# Reading a Nanobody Interface, One Edit at a Time

The target is a type II toxin-antitoxin system RelE/ParE family toxin from Alphaproteobacteria.

Target sequence: MKVVVREAARRDLDDIFNWISKDSPRAANIVVERIVLRVNRLATPGLASIGRPGLVEGTRELIEPPYIIVYRIDIAANELIVLNIVHGARKRDG

Starting nanobody, the binder: QVQLVETGGGLVQPGGSLRLSCTASGFTFSKKHMTWYRQAPGKQRELVAVISPDGGSANYTDSVRGRFTISRDNTKNMVYLQMNSLKPEDTAVYYCNVVWYNSWGQGTQVTVSS

Computed backbone of the complex, before any changes:
Amino acid sequence: MKVVVREAARRDLDDIFNWISKDSPRAANIVVERIVLRVNRLATPGLASIGRPGLVEGTRELIEPPYIIVYRIDIAANELIVLNIVHGARKRDG
Amino acid sequence: QVQLVETGGGLVQPGGSLRLSCTASGFTFSKKHMTWYRQAPGKQRELVAVISPDGGSANYTDSVRGRFTISRDNTKNMVYLQMNSLKPEDTAVYYCNVVWYNSWGQGTQVTVSS
Repeated sequence: MKVVVREAARRDLDDIFNWISKDSPRAANIVVERIVLRVNRLATPGLASIGRPGLVEGTRELIEPPYIIVYRIDIAANELIVLNIVHGARKRDG
Repeated sequence: QVQLVETGGGLVQPGGSLRLSCTASGFTFSKKHMTWYRQAPGKQRELVAVISPDGGSANYTDSVRGRFTISRDNTKNMVYLQMNSLKPEDTAVYYCNVVWYNSWGQGTQVTVSS
């Protein structure tokens, strides 16, 4: 299944990297690499559905502590669409 | 404009080695994670490796771990993929990219065949 990354998710990844880098550039690199590989594995046939239903209808969430990968599946296009990456401790209801 | 030019592909026997190169431009290279992807015939493009901006950290998919090494030279704006112990299943077009960007170069063909 093809991975498609929304601009908001790309910015979220950049923001995560920059924020962690203030204290530890090494930890920031590890987090980014872990998220990127986790999304790639999620797009493996049969694995995209392992996430839980998200807060917004039609979305799914995969926990990669302390972060949550918010995505959806476009079955017709055979795409996994990464919408956002958020910190699990933050309120997300609005 | 992100521009990516991959070179170094070729025909190699199983168990052989090959070194791919990628010249990158149109962005601040030293501030970006870089990746290698590959696409075998009839398959989706898949991640192979990712490397940190300073080159101090890298990670790999399980199928290539221990055989492939991603590296970079920030003075030359280049990314490399050293491929050792090559197998027929490594046959693909290989692409470099900035992490999570959707702009692709032409790629370089790697063929592993006896």

Every structure and every change in binding described here is computed; none has been measured.

## 1. Ser52Asp

Counting straight along the chain, residue 52 of the binder lies in CDR2. In the starting design, Ser52 rests against the target's Asn29. The edit swaps its small, neutral side chain for a negatively charged one.

As for Ser52Asp, the binder ends up binding much worse, by prediction. The model settles on no reliable placement for Asp52, so there are no new contacts to interpret. One plausible reason is charge: the target's Glu33 is close to this part of CDR2, and two negative groups repel. The starting design remains the incumbent.

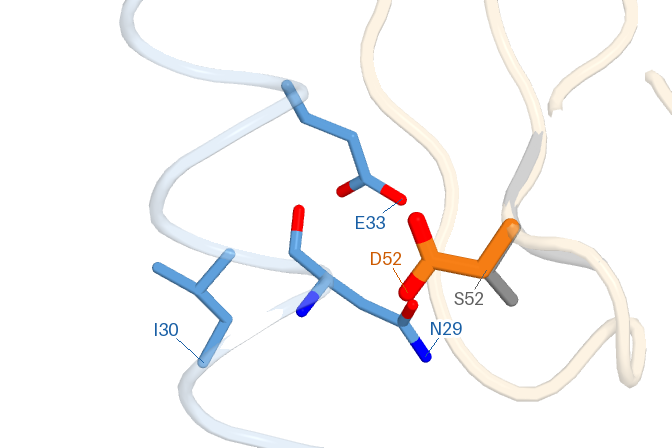
Close-up of Ser52Asp laid onto the earlier design's pose, with the old side chain in gray, the new one in orange and target residues Asn29, Ile30 and Glu33 in blue. Here and below, any dashes link polar atoms that lie close in one sampled model; the text goes by what most predictions agree on, which may be fewer bonds.

## 2. Ser52Gly and Ala58Gly

This variant makes two edits in CDR2, both to glycine. Ser52 touches the target's Asn29, while Ala58 only grazes the target's Glu33.

Put simply, Ser52Gly and Ala58Gly together are predicted to make this binder stick to the target more tightly. Gly52 now hydrogen-bonds to Glu33 through its own backbone, and the binder's Pro53 gains contact with the target's Phe17. There are costs: Ser57 gives up its hydrogen bond to Glu33, and Trp100 no longer touches Ala9. Gly58 still only grazes Glu33. Losing the side chain at 52 may let the backbone come close enough to bond, but the two edits arrive together, so neither can take the credit yet. Both are carried forward.

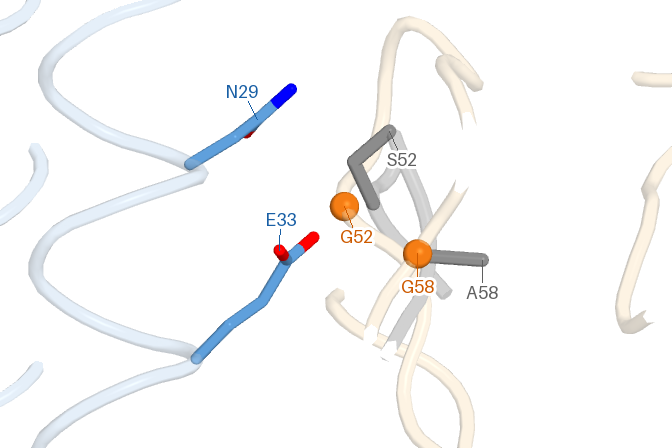
Close-up of Ser52Gly and Ala58Gly, with target residues Asn29 and Glu33.

## 3. Asp54Glu

Asp54, also in CDR2, makes only slight contact with the target's Pro25 and Asn29. The edit keeps the negative charge and lengthens the side chain.

When you put Asp54Glu into the binder, predicted affinity for the target rises. Glu54 lies firmly against both Pro25 and Asn29, and its backbone hydrogen-bonds to Asn29. The likely reason is reach: the same charge on a longer arm covers more of the target. Glu54 joins the two glycines in the new incumbent.

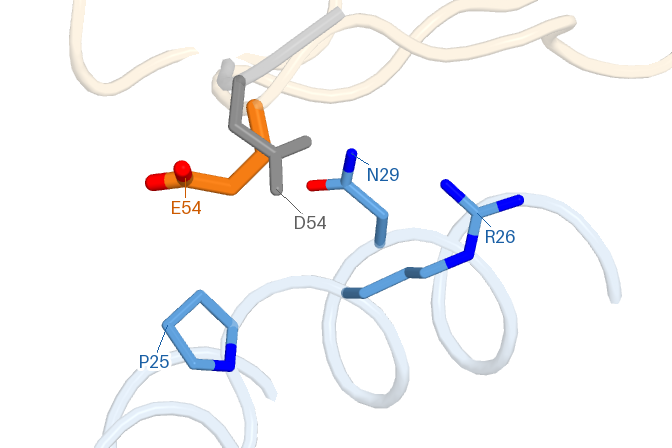
Close-up of Asp54Glu, with target residues Pro25, Arg26 and Asn29.

## 4. Tyr101Glu

Tyr101 sits in CDR3 and in the incumbent has only a marginal contact with the target's Arg10. The edit replaces a large aromatic ring with a negatively charged side chain, facing a positively charged neighbor.

Tyr101Glu is likely a wash, on the model's reckoning. Glu101 touches Arg10 as lightly as the tyrosine does. Opposite charges attract, but here the contact seems too slight for that to matter much. The incumbent keeps Tyr101.

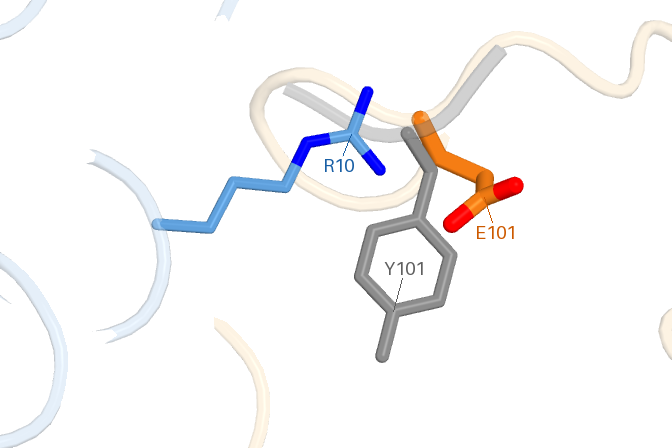
Close-up of Tyr101Glu, with target residue Arg10.

## 5. Gly58Pro

Position 58 is now a glycine that just grazes the target's Glu33. Proline adds a side chain and also stiffens the backbone.

Against the incumbent, the Gly58Pro variant loses heavily on predicted affinity. No trustworthy placement emerges for Pro58, so the contacts cannot say why. Proline's rigidity, where glycine is flexible, is a reasonable suspect. Gly58 stays.

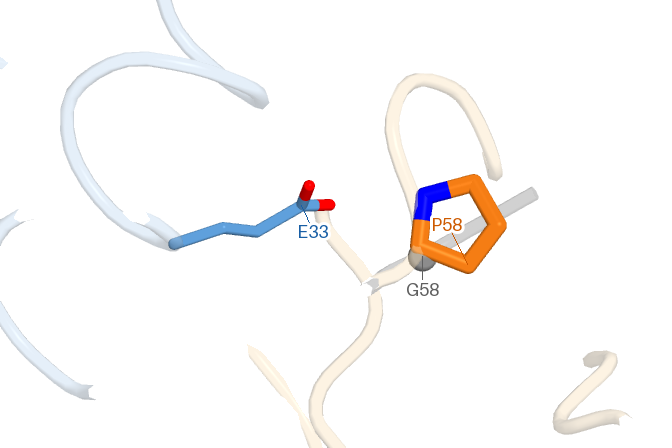
Close-up of Gly58Pro laid onto the earlier design's pose, with target residue Glu33.

## 6. Gly58Leu

The same glycine, with the same faint contact to Glu33, is now exchanged for leucine, which is bulky and greasy but lacks proline's rigidity.

As for Gly58Leu, the binder ends up binding far worse in the prediction. Again the model offers no dependable position for the new residue. A large nonpolar side chain has little to gain beside a charged glutamate, which may be part of the trouble. The incumbent is unchanged.

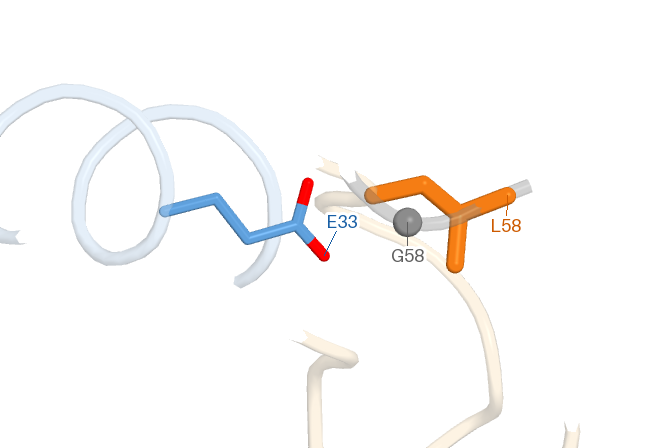
Close-up of Gly58Leu laid onto the earlier design's pose, with target residue Glu33.

## 7. Asn59Asp

Asn59, at the end of CDR2, lies against the target's Leu37. Aspartate is nearly the same size as asparagine but carries a negative charge.

Put simply, Asn59Asp is predicted to make this binder stick to the target much less tightly. The binder adopts a different pose, in which Asp59 meets the target's Pro25 instead of Leu37. Since size hardly changes, the added charge is the likely culprit: it is a poor match for greasy Leu37. Asn59 is retained.

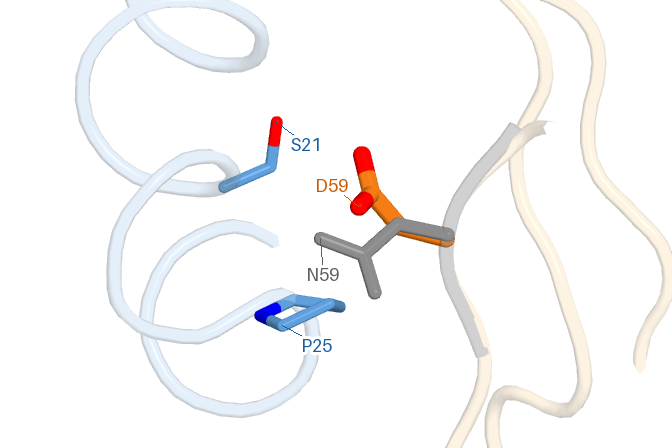
Close-up of Asn59Asp, with the old binder laid onto the new pose and target residues Ser21 and Pro25.

## 8. Trp100Leu

Trp100 in CDR3 touches more of the target than any other binder residue: Val5, Arg10, Leu13, Val36, Val39 and Ile85. Leucine is also nonpolar, but smaller and without an aromatic ring.

When you put Trp100Leu into the binder, predicted affinity for the target falls sharply. Leu100 keeps only Val5 and Leu13. The neighboring Val99 picks up Leu13, but Gly55 in CDR2 loses its backbone hydrogen bond to Asn29. Leucine is probably too small to cover the nonpolar surface that tryptophan spans. Trp100 stays in the incumbent.

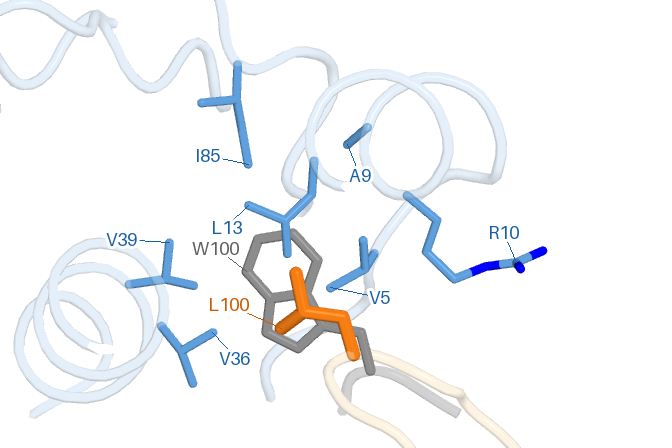
Close-up of Trp100Leu, with target residues Val5, Ala9, Arg10, Leu13, Val36, Val39 and Ile85.

## 9. Gly52Tyr and Trp100Ile

Here two distant positions change at once. Gly52 holds the target's Glu33 by a backbone hydrogen bond, and Trp100 covers the broad nonpolar patch just described. One edit adds a large ring; the other removes one.

Taken together, Gly52Tyr and Trp100Ile are likely a severe setback, according to the prediction. Neither new residue has a placement worth trusting. Isoleucine, like leucine, is smaller than tryptophan, so lost coverage is a fair guess, but the pair cannot be untangled. Neither edit is kept.

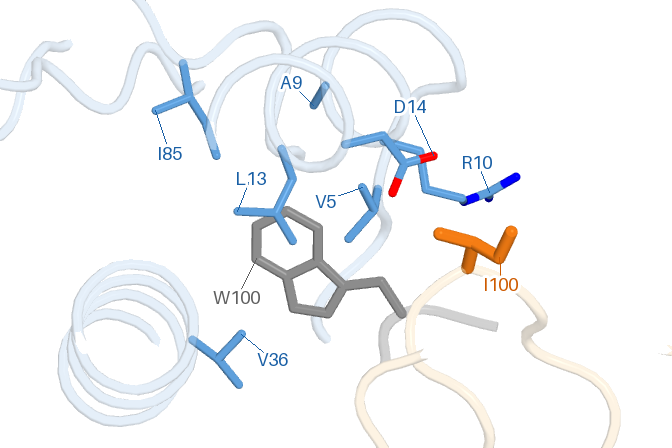
Close-up of Trp100Ile laid onto the earlier design's pose, with target residues Val5, Ala9, Arg10, Leu13, Asp14, Val36 and Ile85.

## 10. Glu54Met and Asn59Glu

Glu54 contacts the target's Pro25 and Asn29 and adds a backbone hydrogen bond to Asn29. Asn59 rests on Leu37. This variant removes a negative charge at 54 and introduces one at 59.

Against the incumbent, the Glu54Met and Asn59Glu variant loses on predicted affinity by a wide margin. The model gives no reliable position for either residue. Glu59 repeats the charge that Asp59 brings to the same spot, which may contribute, but the share owed to Met54 is unknown. Glu54 and Asn59 both remain.

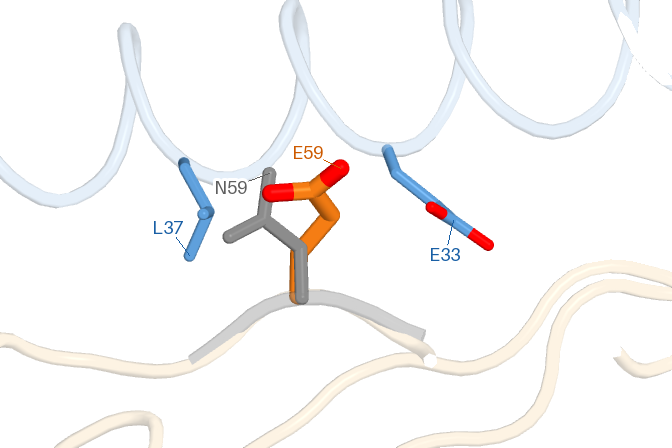
Close-up of Asn59Glu laid onto the earlier design's pose, with target residues Glu33 and Leu37.

## 11. Gly58Lys

Gly58 still grazes the target's Glu33. Lysine is long and positively charged, so on paper it could pair with that glutamate.

As for Gly58Lys, the binder is predicted to end up binding much worse. Lys58 merely grazes Glu33, as glycine does. Elsewhere, His33 gains a hydrogen bond to Asn29, Ser57 gains one to Glu33, and Trp100 reaches Ile35. Against that, Glu54 loses its packing on Pro25 and Asn29, and Gly55 loses its backbone bond to Asn29. The bulk of lysine may disturb the neighboring loop more than its charge helps. Gly58 stays.

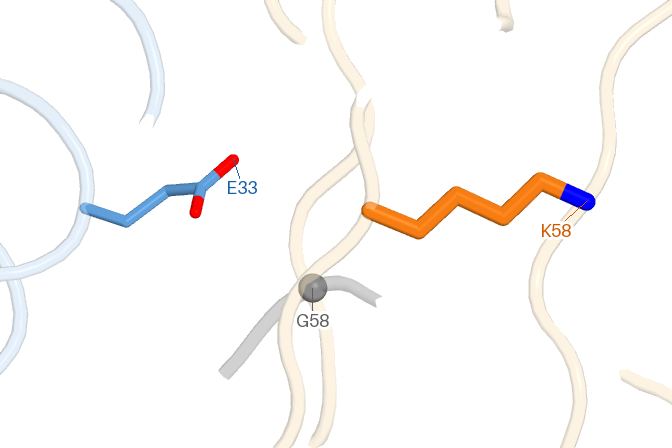
Close-up of Gly58Lys, with target residue Glu33.

## 12. Gly58Tyr

The same lightly placed glycine beside Glu33 now gives way to tyrosine, a large aromatic residue with a polar tip.

Put simply, Gly58Tyr is predicted to make this binder stick to the target far less tightly. Tyr58 has no dependable modelled position, so the contacts leave the result unexplained. Size is again the natural suspect. The incumbent stands.

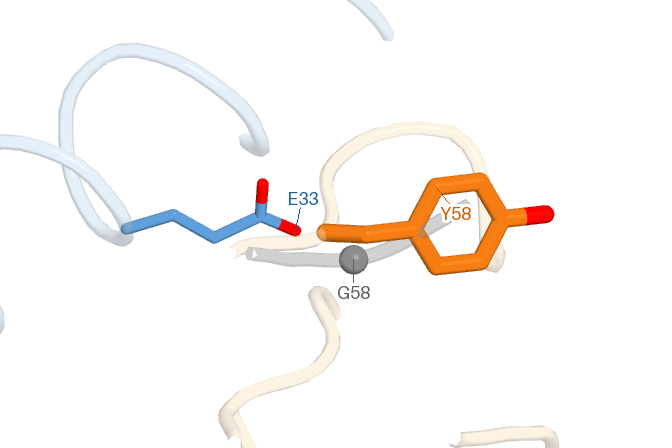
Close-up of Gly58Tyr laid onto the earlier design's pose, with target residue Glu33.

## 13. Asn59Trp

Asn59 sits against the target's Leu37. Tryptophan is nonpolar enough to suit a leucine, but much larger than asparagine.

When you put Asn59Trp into the binder, predicted affinity for the target drops steeply. The pose shifts, and Trp59 lands on Pro25 rather than Leu37. The side chain is probably too big for the space that asparagine occupies. Asn59 is kept.

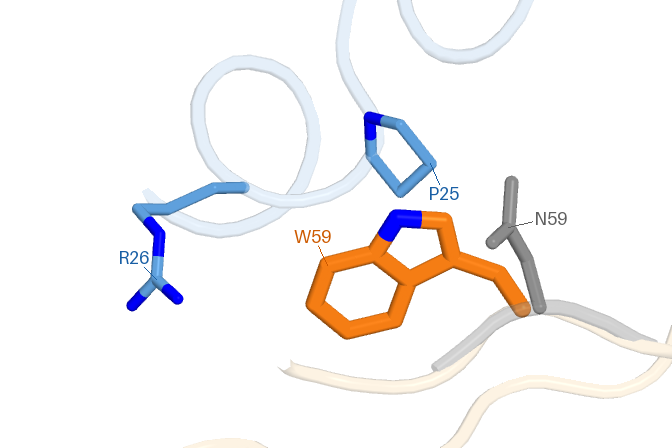
Close-up of Asn59Trp, with the old binder laid onto the new pose and target residues Pro25 and Arg26.

## 14. Gly58Gln and Asn59Ser

Two adjacent residues change: Gly58, which grazes Glu33, becomes a longer polar residue, and Asn59, which rests on Leu37, becomes a shorter one.

Gly58Gln with Asn59Ser is likely a major setback, the model suggests. Ser59 leaves Leu37 and instead contacts and hydrogen-bonds to Glu33, while Gln58 still only grazes that residue. His33 and Ser57 gain hydrogen bonds to Asn29 and Glu33 respectively, and Ser57 also touches Asn29. Yet Glu54 loses its packing on Pro25 and Asn29, and Gly55 its backbone bond to Asn29. New hydrogen bonds evidently don't make up the predicted loss, though which edit does the harm stays open. Neither is adopted.

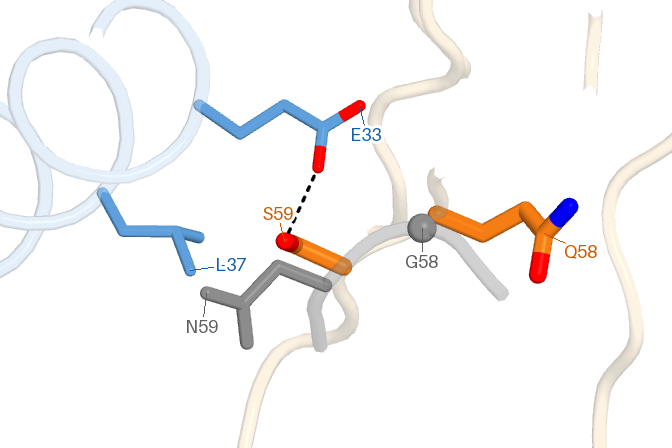
Close-up of Asn59Ser and Gly58Gln, with target residues Glu33 and Leu37.

## 15. Gly52Ser

This edit restores the original serine at 52 while leaving Gly58 in place. Gly52 contributes its backbone hydrogen bond to the target's Glu33.

Against the incumbent, the Gly52Ser variant loses badly on predicted affinity. Ser52 returns to Asn29 and the bond to Glu33 goes. Glu54 also loses its packing on Pro25 and Asn29, and Gly55 its backbone bond to Asn29. Even a small side chain seems to cost this loop its best fit. The comparison isolates Gly52 as valuable in the present design; what Gly58 adds by itself is still unknown. Gly52 stays.

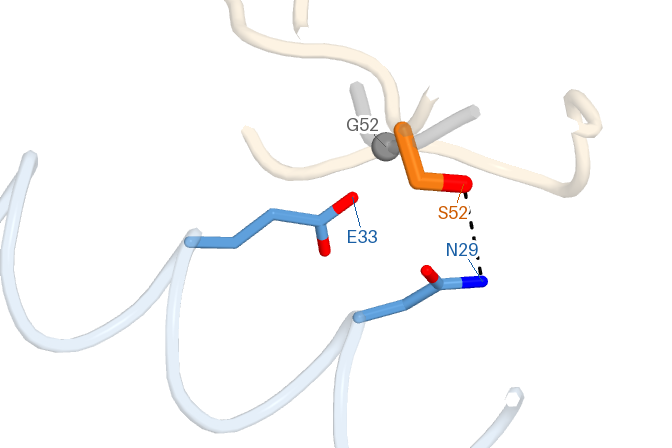
Close-up of Gly52Ser, with target residues Asn29 and Glu33.

## 16. Val50Tyr

Val50, at the start of CDR2, touches the target's Glu33 and Leu37. Tyrosine is much larger and brings a polar hydroxyl.

As for Val50Tyr, the binder ends up binding far worse, as modelled. Tyr50 has no reliable placement, so no contact explains the result directly. A compact spot that suits valine may simply lack room for a ring. Val50 remains.

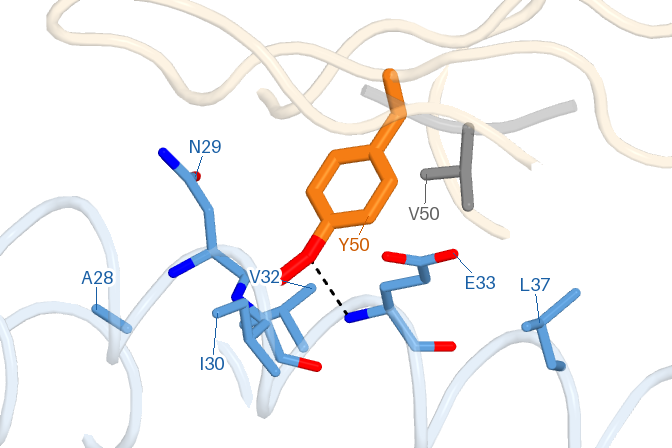
Close-up of Val50Tyr, with target residues Ala28, Asn29, Ile30, Val32, Glu33 and Leu37.

## 17. His33Phe

His33 in CDR1 lies against the target's Phe17 and Val32, and its side chain hydrogen-bonds to the backbone of Asn29. Phenylalanine keeps an aromatic ring but cannot make that bond.

Put simply, His33Phe is predicted to make this binder stick to the target more tightly. Phe33 contacts Phe17, Asn29, Val32 and Glu33, and the binder's Val50 now also meets Val36. A nonpolar ring probably suits Phe17 and Val32 better than a polar one, enough to outweigh the lost hydrogen bond. Phe33 is carried forward.

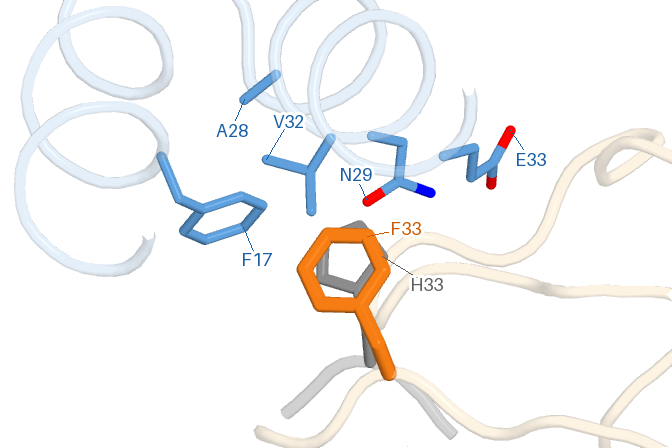
Close-up of His33Phe, with target residues Phe17, Ala28, Asn29, Val32 and Glu33.

## 18. Phe33Lys and Gly58Ala

Phe33, with its four target contacts, is replaced by a positively charged lysine, and Gly58, still grazing Glu33, returns to the original alanine.

When you put Phe33Lys and Gly58Ala into the binder, predicted affinity for the target falls a long way. Neither residue has a trustworthy position. A charged lysine is a poor partner for Phe17 and Val32, which may explain much of it, but Ala58 cannot be cleared or blamed. The incumbent stands.

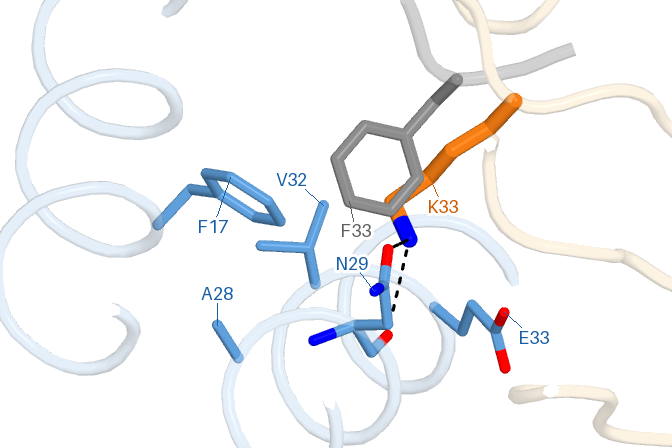
Close-up of Phe33Lys, with target residues Phe17, Ala28, Asn29, Val32 and Glu33.

## The overall best design

The best design is the His33Phe variant, which also carries Ser52Gly, Asp54Glu and Ala58Gly. It is predicted to bind far better than the starting nanobody.

Final nanobody: QVQLVETGGGLVQPGGSLRLSCTASGFTFSKKFMTWYRQAPGKQRELVAVIGPEGGSGNYTDSVRGRFTISRDNTKNMVYLQMNSLKPEDTAVYYCNVVWYNSWGQGTQVTVSS

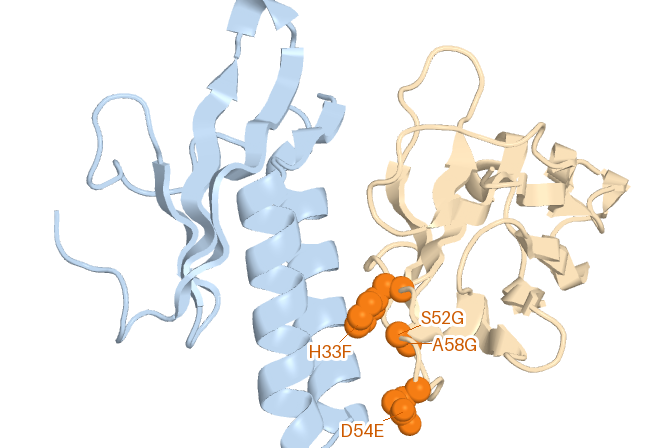
The whole final complex, with the target in pale blue, the binder in pale orange and the side chains that differ from the start as orange spheres.

## What this target wants from a binder

The predictions favor a broad nonpolar anchor in CDR3. Trp100 covers Val3, Val5, Leu13, Val36 and Val39 of the target, and leucine in its place fares far worse. At position 33, they favor a nonpolar aromatic ring against Phe17 and Val32.

CDR2 calls for finer control. Position 52 favors glycine, whose backbone bonds to Glu33; serine costs a lot, and aspartate does badly in the starting design. Position 54 favors glutamate, long enough to cover Pro25 and Asn29. Position 50 favors compact valine over tyrosine. Position 59 favors a neutral, mid-sized asparagine on Leu37: aspartate and tryptophan each do much worse alone, while glutamate and serine are tested only alongside other edits.

Position 58 favors glycine over proline, leucine, lysine and tyrosine, even though it barely meets the target. Its advantage over alanine is never isolated. Position 101 appears tolerant, at least of glutamate.

What to avoid, then, is bulk at 50, 58 and 59, added negative charge at 52 and 59, and any trimming of Trp100. A tempting new bond to Glu33 is no guarantee either: the predictions favor designs that keep the CDR2 loop settled against Pro25 and Asn29.